The starting design is a 72-residue minibinder that lays a short strand alongside a strand of its target, dCTP deaminase from Paenibacillus, and rests two helices on the neighbouring surface.

Target sequence: MILADVDILKLIRSKELIVTEFREQNLRPNGIRVHLSNEVITYASDQVVDLRNSVEVSTIKLQIDEDQGYILKPNEFILMATKEQILTPKNIIGYLEGRSTIARLGLSIHCTSGVIDNMYGEKRSIVLEIKNTGPLSVRLYPNAPIGMLMFHQLTNDVQQAAQSQYKNQDSVQGPNLRFTNGG

Starting binder: GEARRRYGRRTPTIDLSRYPWRVQRRVLRKIRDYVRENGPRAEYEEMLEIAREVLRENGYDPDDDDDDRRRR

The two are predicted to dock like this:
């Protein structure tokens, strides 16, 4: 069951759903508008990542200037996070969707990772995998609206927290690659 | 053999977030130039040294975590 605006607002007001920096103007009929933070992770080098083995991947971490923003060139890929941190109750998961204007520019805001698993008891930002698949450079600013977060009610409370290598994430991080026997 | 544990070591991230945006961009450009020139031979330790050199040129001491004061 996808939560409507009245359901979302009720859960926020009862503190069952936590959305940091929430403003009612960002409430949409079936979700909430989410915004860019100010940190970027970009890959530093051209290397082969072997999914069968642990690999250290070189990255560069930046904090974007609010006035100049970050110019995302065609074919460029970066990691960012939402400004908002989210904590859902045990019977609710999130789903991240891009905005139509951003999509028409050719920007992806996730790479098939739109489902936000229930991270039982842990407030977190949502990691954004931003790829410019279009022909134009796009200037990204901190606090810009970037997507919509929808909430899906599960039929029951989850019995296990999802295991995540990015747990307790207050800022965006590069990949944690472990594939040996279960990675 | 038993795989060596690497999760306790740093992810090789060059963190530029505490420096002014112009300095961050200058470091990023120099690292990208190095990577473009060297392709698969580009090494993390050289990228780190490039970052440190640019930071020093801009009045920072990358070896001092408390250096909020500009040098010269």
């Amino acid at each position: 069951m996808i939560l409507a605006d009245v359901d979302i607002l009720k859960l926020i007001r009862s503190k069952e759903l936590i959305v940091t920096e929430f403003r009612e103007q960002n409430l949409r009929p079936n979700g909430i508008r989410v915004h860019l933070s100010n940190e970027v992770i970009t890959y530093a080098s051209d290397q082969v990542v072997d999914l069968r083995n642990s690999v250290e991947v070189s990255t560069i971490k930046l904090q974007i200037d609010e006035d100049q923003g970050y110019i995302l060139k065609p074919n460029e890929f970066i990691l960012m996070a939402t400004k908002e941190q989210i904590l859902t109750p045990k019977n609710i998961i999130g789903y991240l969707e891009g905005r139509s204007t951003i999509a028409r520019l050719g920007l992806s805001i996730h790479c098939t990772s739109g489902v936000i698993d229930n991270m039982y008891g842990e407030k977190r930002s949502i990691v954004l995998e931003i790829k410019n698949t279009g022909p134009l450079s796009v200037r990204l600013y901190p606090n810009a609206p970037i997507g919509m977060l929808m909430f899906h009610q599960l039929t029951n409370d989850v019995q296990q927290a999802a295991q995540s290598q990015y747990k307790n994430q207050d800022s965006v991080q590069g990949p944690n690659l472990r594939f040996t026997n279960g990675g | 053999g038993e795989a060596r544990r690497r999760y306790g070591r740093r992810t090789p991230t060059i963190d530029l977030s505490r420096y002014p945006w112009r300095v961050q961009r200058r470091v990023l450009r120099k690292i990208r130039d190095y990577v473009r020139e060297n392709g698969p031979r580009a090494e993390y330790e050289e990228m780190l040294e490039i970052a440190r050199e640019v930071l020093r040129e801009n009045g920072y001491d990358p070896d001092d975590d408390d250096d909020d004061r500009r040098r010269r």

All structures here are computed, and every outcome reflects a prediction about the interface rather than a measured affinity.

The backbones of binder P12, I14 and L16 hydrogen-bond to those of target T59 and K61. Beside this pairing, binder L16, L28 and I31 gather around target I60. On the first helix, W21 lies across target L62 to D65, Q68 and Y70, Q24 bonds to the backbone of target Q63, and R32 bonds to target T42 and Y70 while forming a salt bridge with E76. Binder V35 and M47 meet the target loop around S45. Each step is compared with the reference, meaning the best design so far.

The first step makes P12A and D15K, and predicted binding is greatly reduced. In the reference, P12 rests against target E56 and V57, and D15 against target K61. The variant has no reliable placement, so its contacts cannot be read. A lysine facing K61 could be repelled, and alanine offers less packing surface, but the two effects cannot be separated.

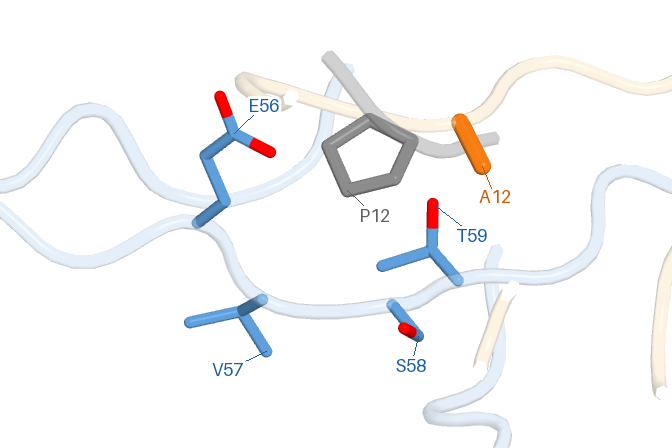
P12A laid onto the earlier pose, with the old side chain gray, the new one orange and target E56 to T59 blue. These views use one predicted model apiece and draw its polar contacts as dashes; a bond that most other predictions lack is treated as absent in the text.

Next come I14V, D15M and W21L, which are predicted to impair binding severely. I14 pairs through its backbone with target T59 and K61, D15 leans on K61, and W21 covers a broad patch. No dependable pose emerges. Leucine probably cannot cover what an indole ring does, although the strand edits may contribute.

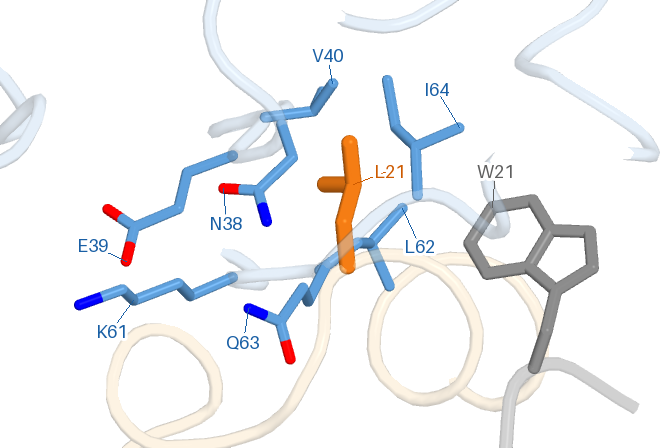
W21L superposed on the earlier pose, near target N38 to V40 and K61 to I64.

With T13R and W21G, predicted binding is sharply reduced. R13 keeps the threonine's hydrogen bond to target T59 and its contact with K61, whereas G21 only grazes target D65. Binder D15 gains a salt bridge to K61, but P12 loses target V57 and R32 its bond to target Y70. The missing ring is the likeliest cause.

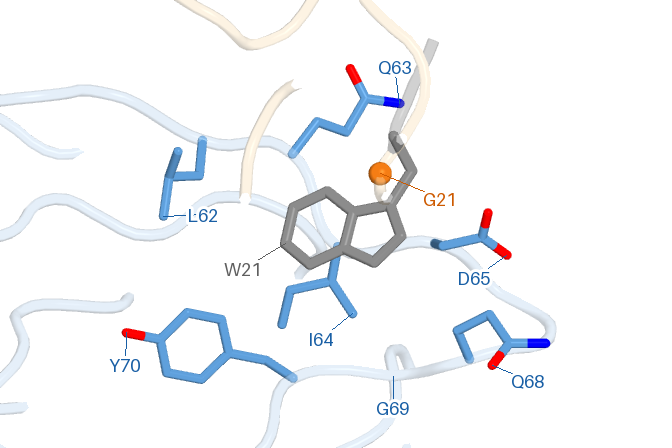
W21G beside target L62 to D65 and Q68 to Y70.

R6H and Y7E leave predicted binding essentially unchanged. Both sit in the binder's N-terminal loop, where Y7 just brushes target R178 and R6 has no lasting partner. Neither replacement engages the target, so the shift in charge seems to matter little here.

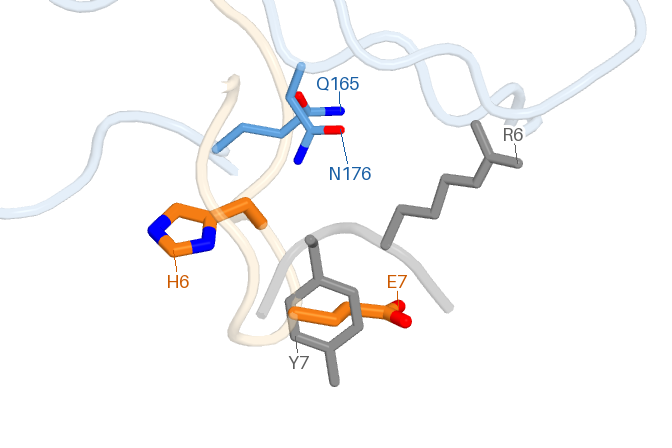
R6H and Y7E near target Q165 and N176, with the old binder laid onto the new pose.

After A3L, E43T and Y44F, predicted binding is about the same. Loop positions 3 and 43 stay free of the target. On the second helix, F44 settles against target S58, which the tyrosine scarcely reaches, but this brings no evident benefit. The starting design remains the reference.

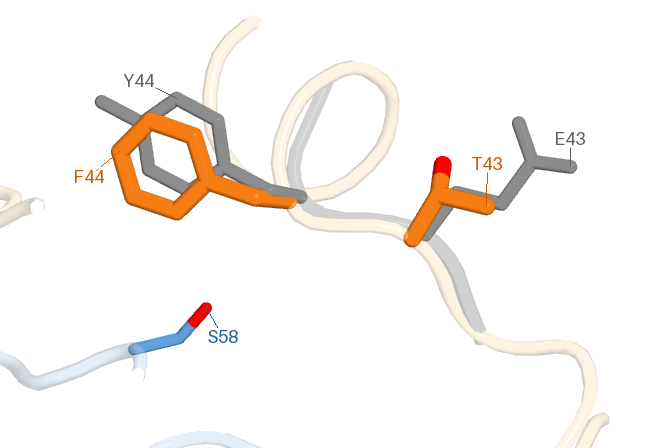
Y44F and E43T with target S58.

Pairing P12V with Q24L is predicted to impair binding heavily. P12 belongs to the paired strand, while Q24 touches target L62 and bonds to the backbone of Q63. The new complex is too uncertain to interpret, but a leucine side chain cannot make that hydrogen bond, which may be part of the cost.

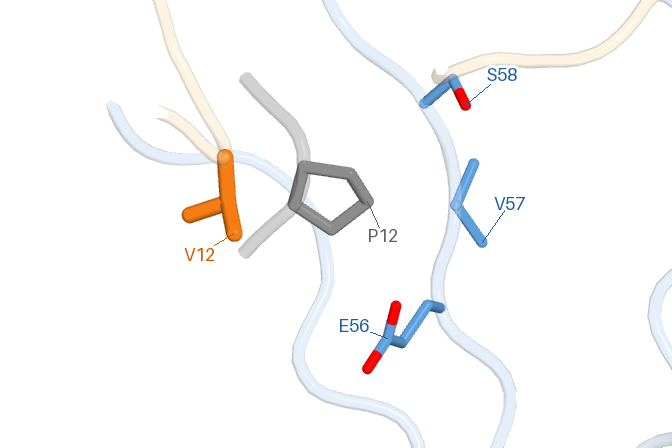
P12V overlaid on the earlier pose, beside target E56, V57 and S58.

I14G and L16K bring a large reduction in predicted binding. Both original residues bond to the target strand through their backbones, and L16 also nestles against target I60 and L62. The variant cannot be placed with confidence. Glycine may loosen the strand, and lysine would put a charge against two hydrophobic side chains.

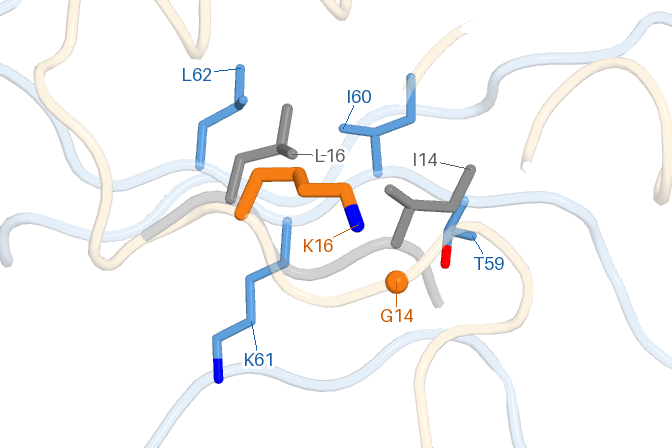
I14G and L16K opposite target T59 to L62.

P12L and Y44F together are predicted to improve binding. L12 keeps the contact with target E56 and the backbone bond to T59, and adds a backbone bond to V57. Binder R10 now pairs with V57 too, and F44 again meets target S58. Leucine has the backbone NH that proline lacks, which plausibly lets the pairing extend. Since Y44F brought no gain in its earlier combination, P12L is the likelier contributor, though it is not tested alone. Both edits enter the reference.

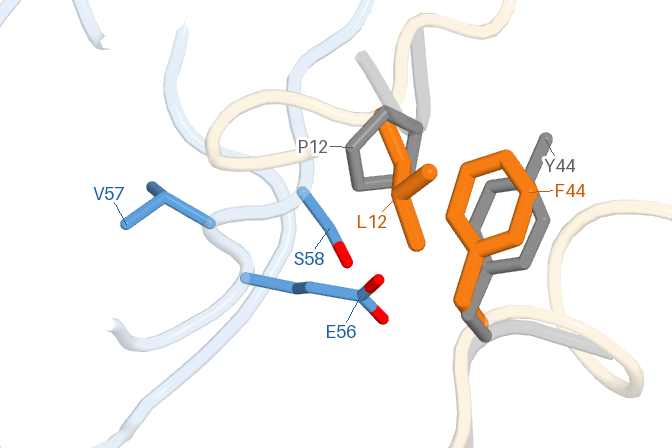
P12L and Y44F alongside target E56, V57 and S58.

Predicted binding is greatly reduced by L12R and T13W. R12 still touches target E56 and bonds to T59, but gives up the backbone bond to V57, so a free NH is apparently not enough. W13 lies against target T59 and K61 without the threonine's hydrogen bond, and binder T11 loses its contact with T59. These larger side chains may disturb the fit between the strands.

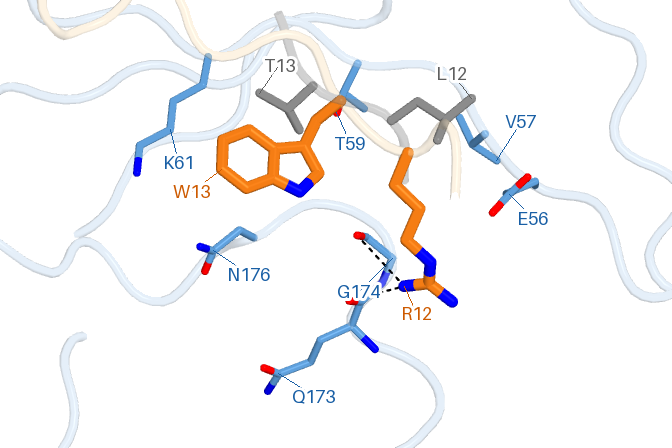
L12R and T13W among target E56, V57, T59, K61 and N176.

The step combining R10A and Q24L strongly reduces predicted binding. R10 pairs with target V57 and rests on N176, while Q24 holds the backbone of target Q63. There is no trustworthy pose to compare. Q24L has now appeared in two large losses, which casts suspicion on it, although each time another interface residue changes too.

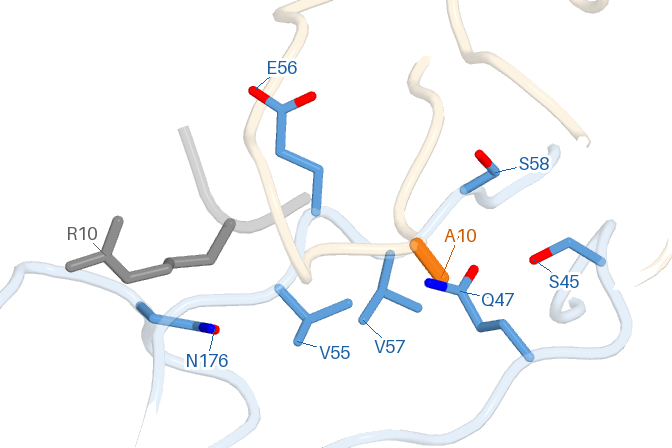
R10A laid onto the earlier pose, near target V55 to S58 and N176.

With R10N, R25L and L55I, predicted binding is improved. N10 retains the backbone bond to target V57 and touches L177 as well as N176. On the helices, L25 drops the arginine's faint contact with target Q68, and position 55 stays off the interface. The binder shifts, parting Q24 from target L62 and L28 from target I60. Asparagine may fit better against the target loop, but the contacts do not settle which edit helps. All three are carried into the reference.

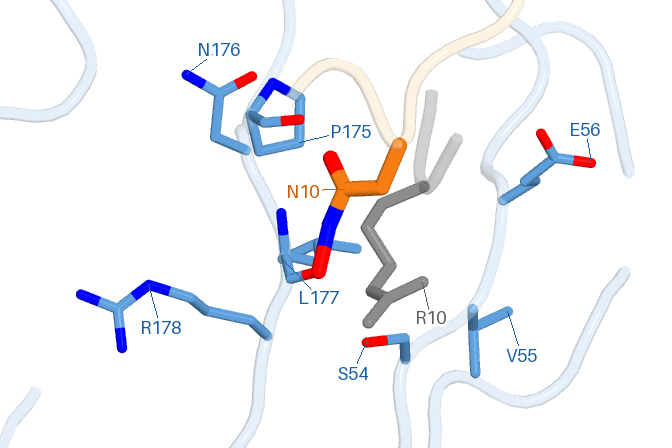
R10N between target S54 to E56 and P175 to R178.

R5Y, R6S and S17I are predicted to impair binding substantially. Of these loop residues, only S17 has a firm contact, with target Q63, while R6 skims target R178. The variant finds no convincing pose. A branched isoleucine might crowd Q63, but the old contacts hardly explain so large a loss.

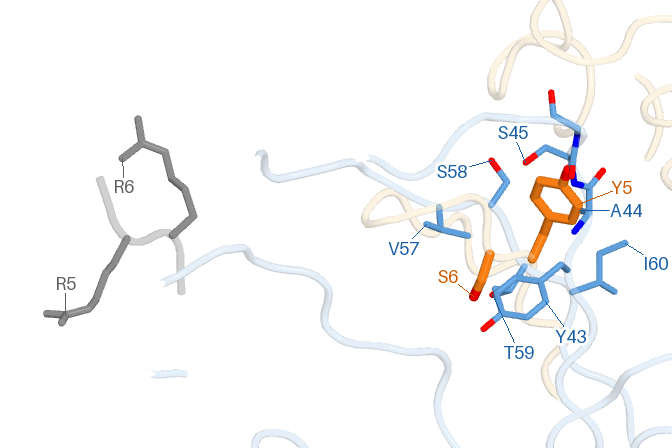
R5Y and R6S superposed on the earlier pose, with target Y43 to D46 and V57 to I60.

G1S and V27A make no appreciable difference to predicted binding. Neither the N-terminal residue nor position 27 in the first helix holds the target, before or after. The pose moves and binder Q24 regains target L62, but the reference is kept.

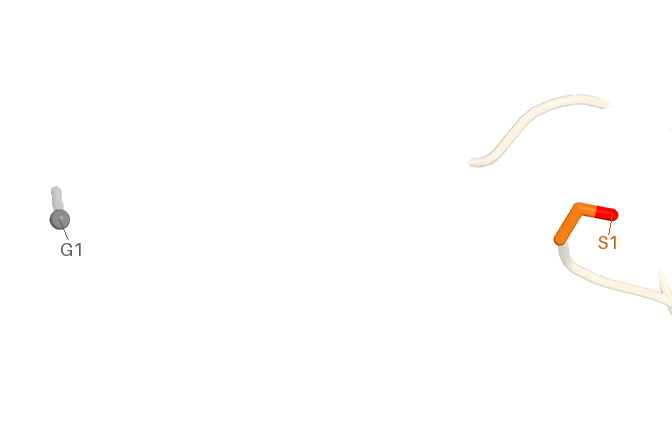
G1S with the old binder laid onto the new pose and no target residue close enough to draw.

Following Y7N, N58E and D66N, predicted binding is effectively unchanged. Binder position 7 trades a glancing contact with target R178 for a steadier one with Q173, while positions 58 and 66 remain unengaged. Binder N10 adds a hydrogen bond to target N176, and Q24 meets target L62. These extra contacts seem to be worth little, and the edits are set aside.

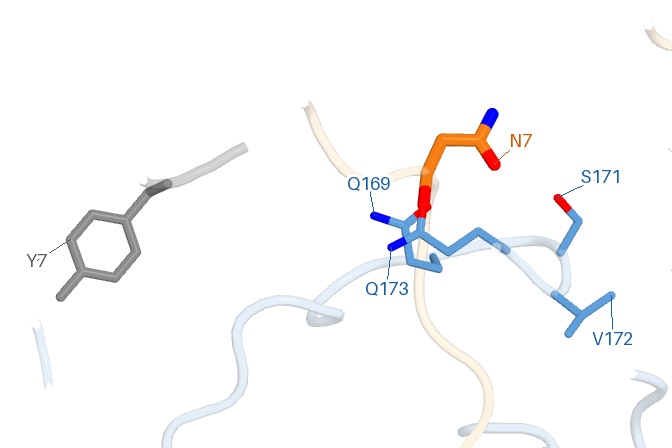
Y7N near target Q169 and S171 to Q173, with the old binder overlaid on the new pose.

For E2A, R4A and Y7N, predicted binding stays level. None of the new residues has a stable target partner, although the binder shifts and Q24 again reaches target L62. N7 misses target Q173 this time, as might be expected of a mobile tail.

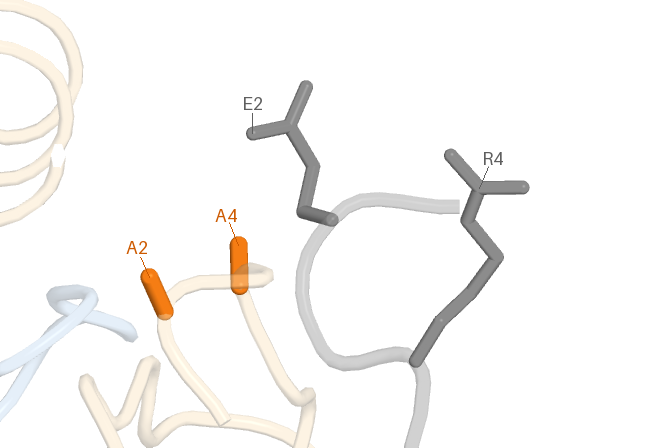
R4A and E2A with the old binder superposed on the new pose and no target residue within drawing range.

L12V, I14V and P40A leave predicted binding much as it was, and the reference stands. V12 preserves the backbone bonds to target V57 and T59 and also touches S58, while V14 preserves those to T59 and K61. A40, like the proline, only skirts target D46. In the shifted pose, binder T11 meets target P175, and T13 meets I60 and K61. Valine suits strands, and its tolerance here suggests that the earlier losses involving P12V and I14V owe more to the accompanying edits, though the background differs.

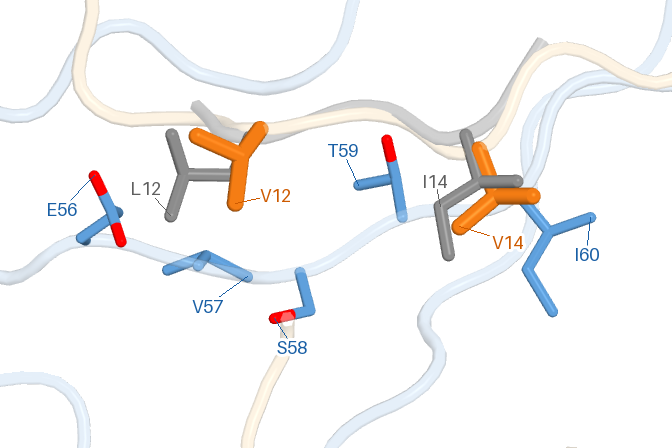
L12V and I14V along target E56 to I60.

N10E, D15Q and L16M reduce predicted binding by a wide margin. In the reference, N10 contacts target V57, N176 and L177, D15 lies against K61, and L16 covers I60 and L62. The variant's placement is unreliable. Glutamate could be repelled by target E56, glutamine removes a negative charge beside K61, and methionine may fit less snugly, but none can be singled out.

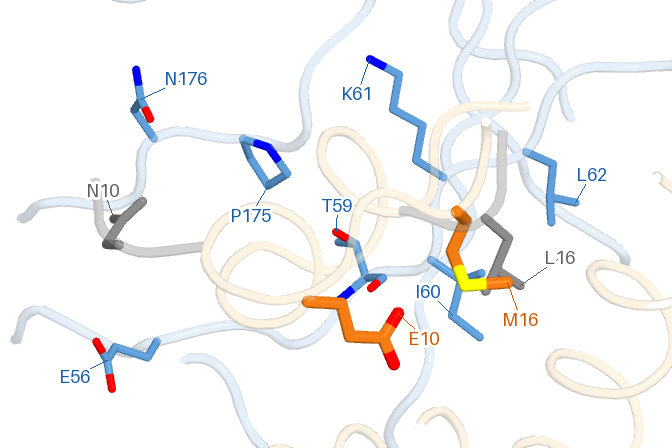
N10E and L16M laid onto the earlier pose, with target E56, T59 to L62, P175 and N176.

The best design overall carries R10N, P12L, R25L, Y44F and L55I. Its predicted binding is greatly improved over the start, and its interface is modelled with confidence.

Final binder: GEARRRYGRNTLTIDLSRYPWRVQLRVLRKIRDYVRENGPRAEFEEMLEIAREVIRENGYDPDDDDDDRRRR

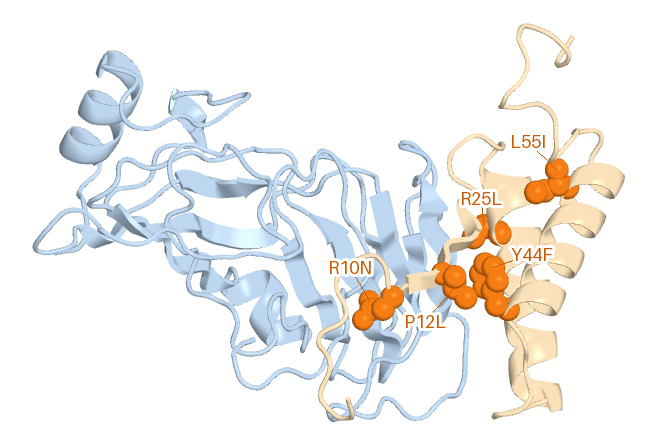
The final complex, with the target pale blue, the binder pale orange and side chains that differ from the start as orange spheres.

The predictions favor a binder whose residues 10 to 16 pair with the target backbone at V57, T59 and K61. Along that stretch they favor asparagine at 10, leucine or valine at 12, a hydrogen-bonding threonine at 13, and isoleucine or valine at 14. The best designs also keep aspartate at 15 beside target K61, leucine at 16 against I60 and L62, and a small serine at 17. On the first helix, they retain a broad aromatic ring at 21 and a glutamine at 24 that bonds to the backbone of target Q63. Binder I31, R32, V35 and M47 supply further hydrophobic contacts and the salt bridge to target E76, but are never varied.

The changes to avoid, all inferred from combined edits, are shrinking W21, putting leucine at 24, and introducing glycine, new charges or much bulkier side chains along the paired stretch. Edits confined to positions with little or no target contact leave predicted binding about where it was.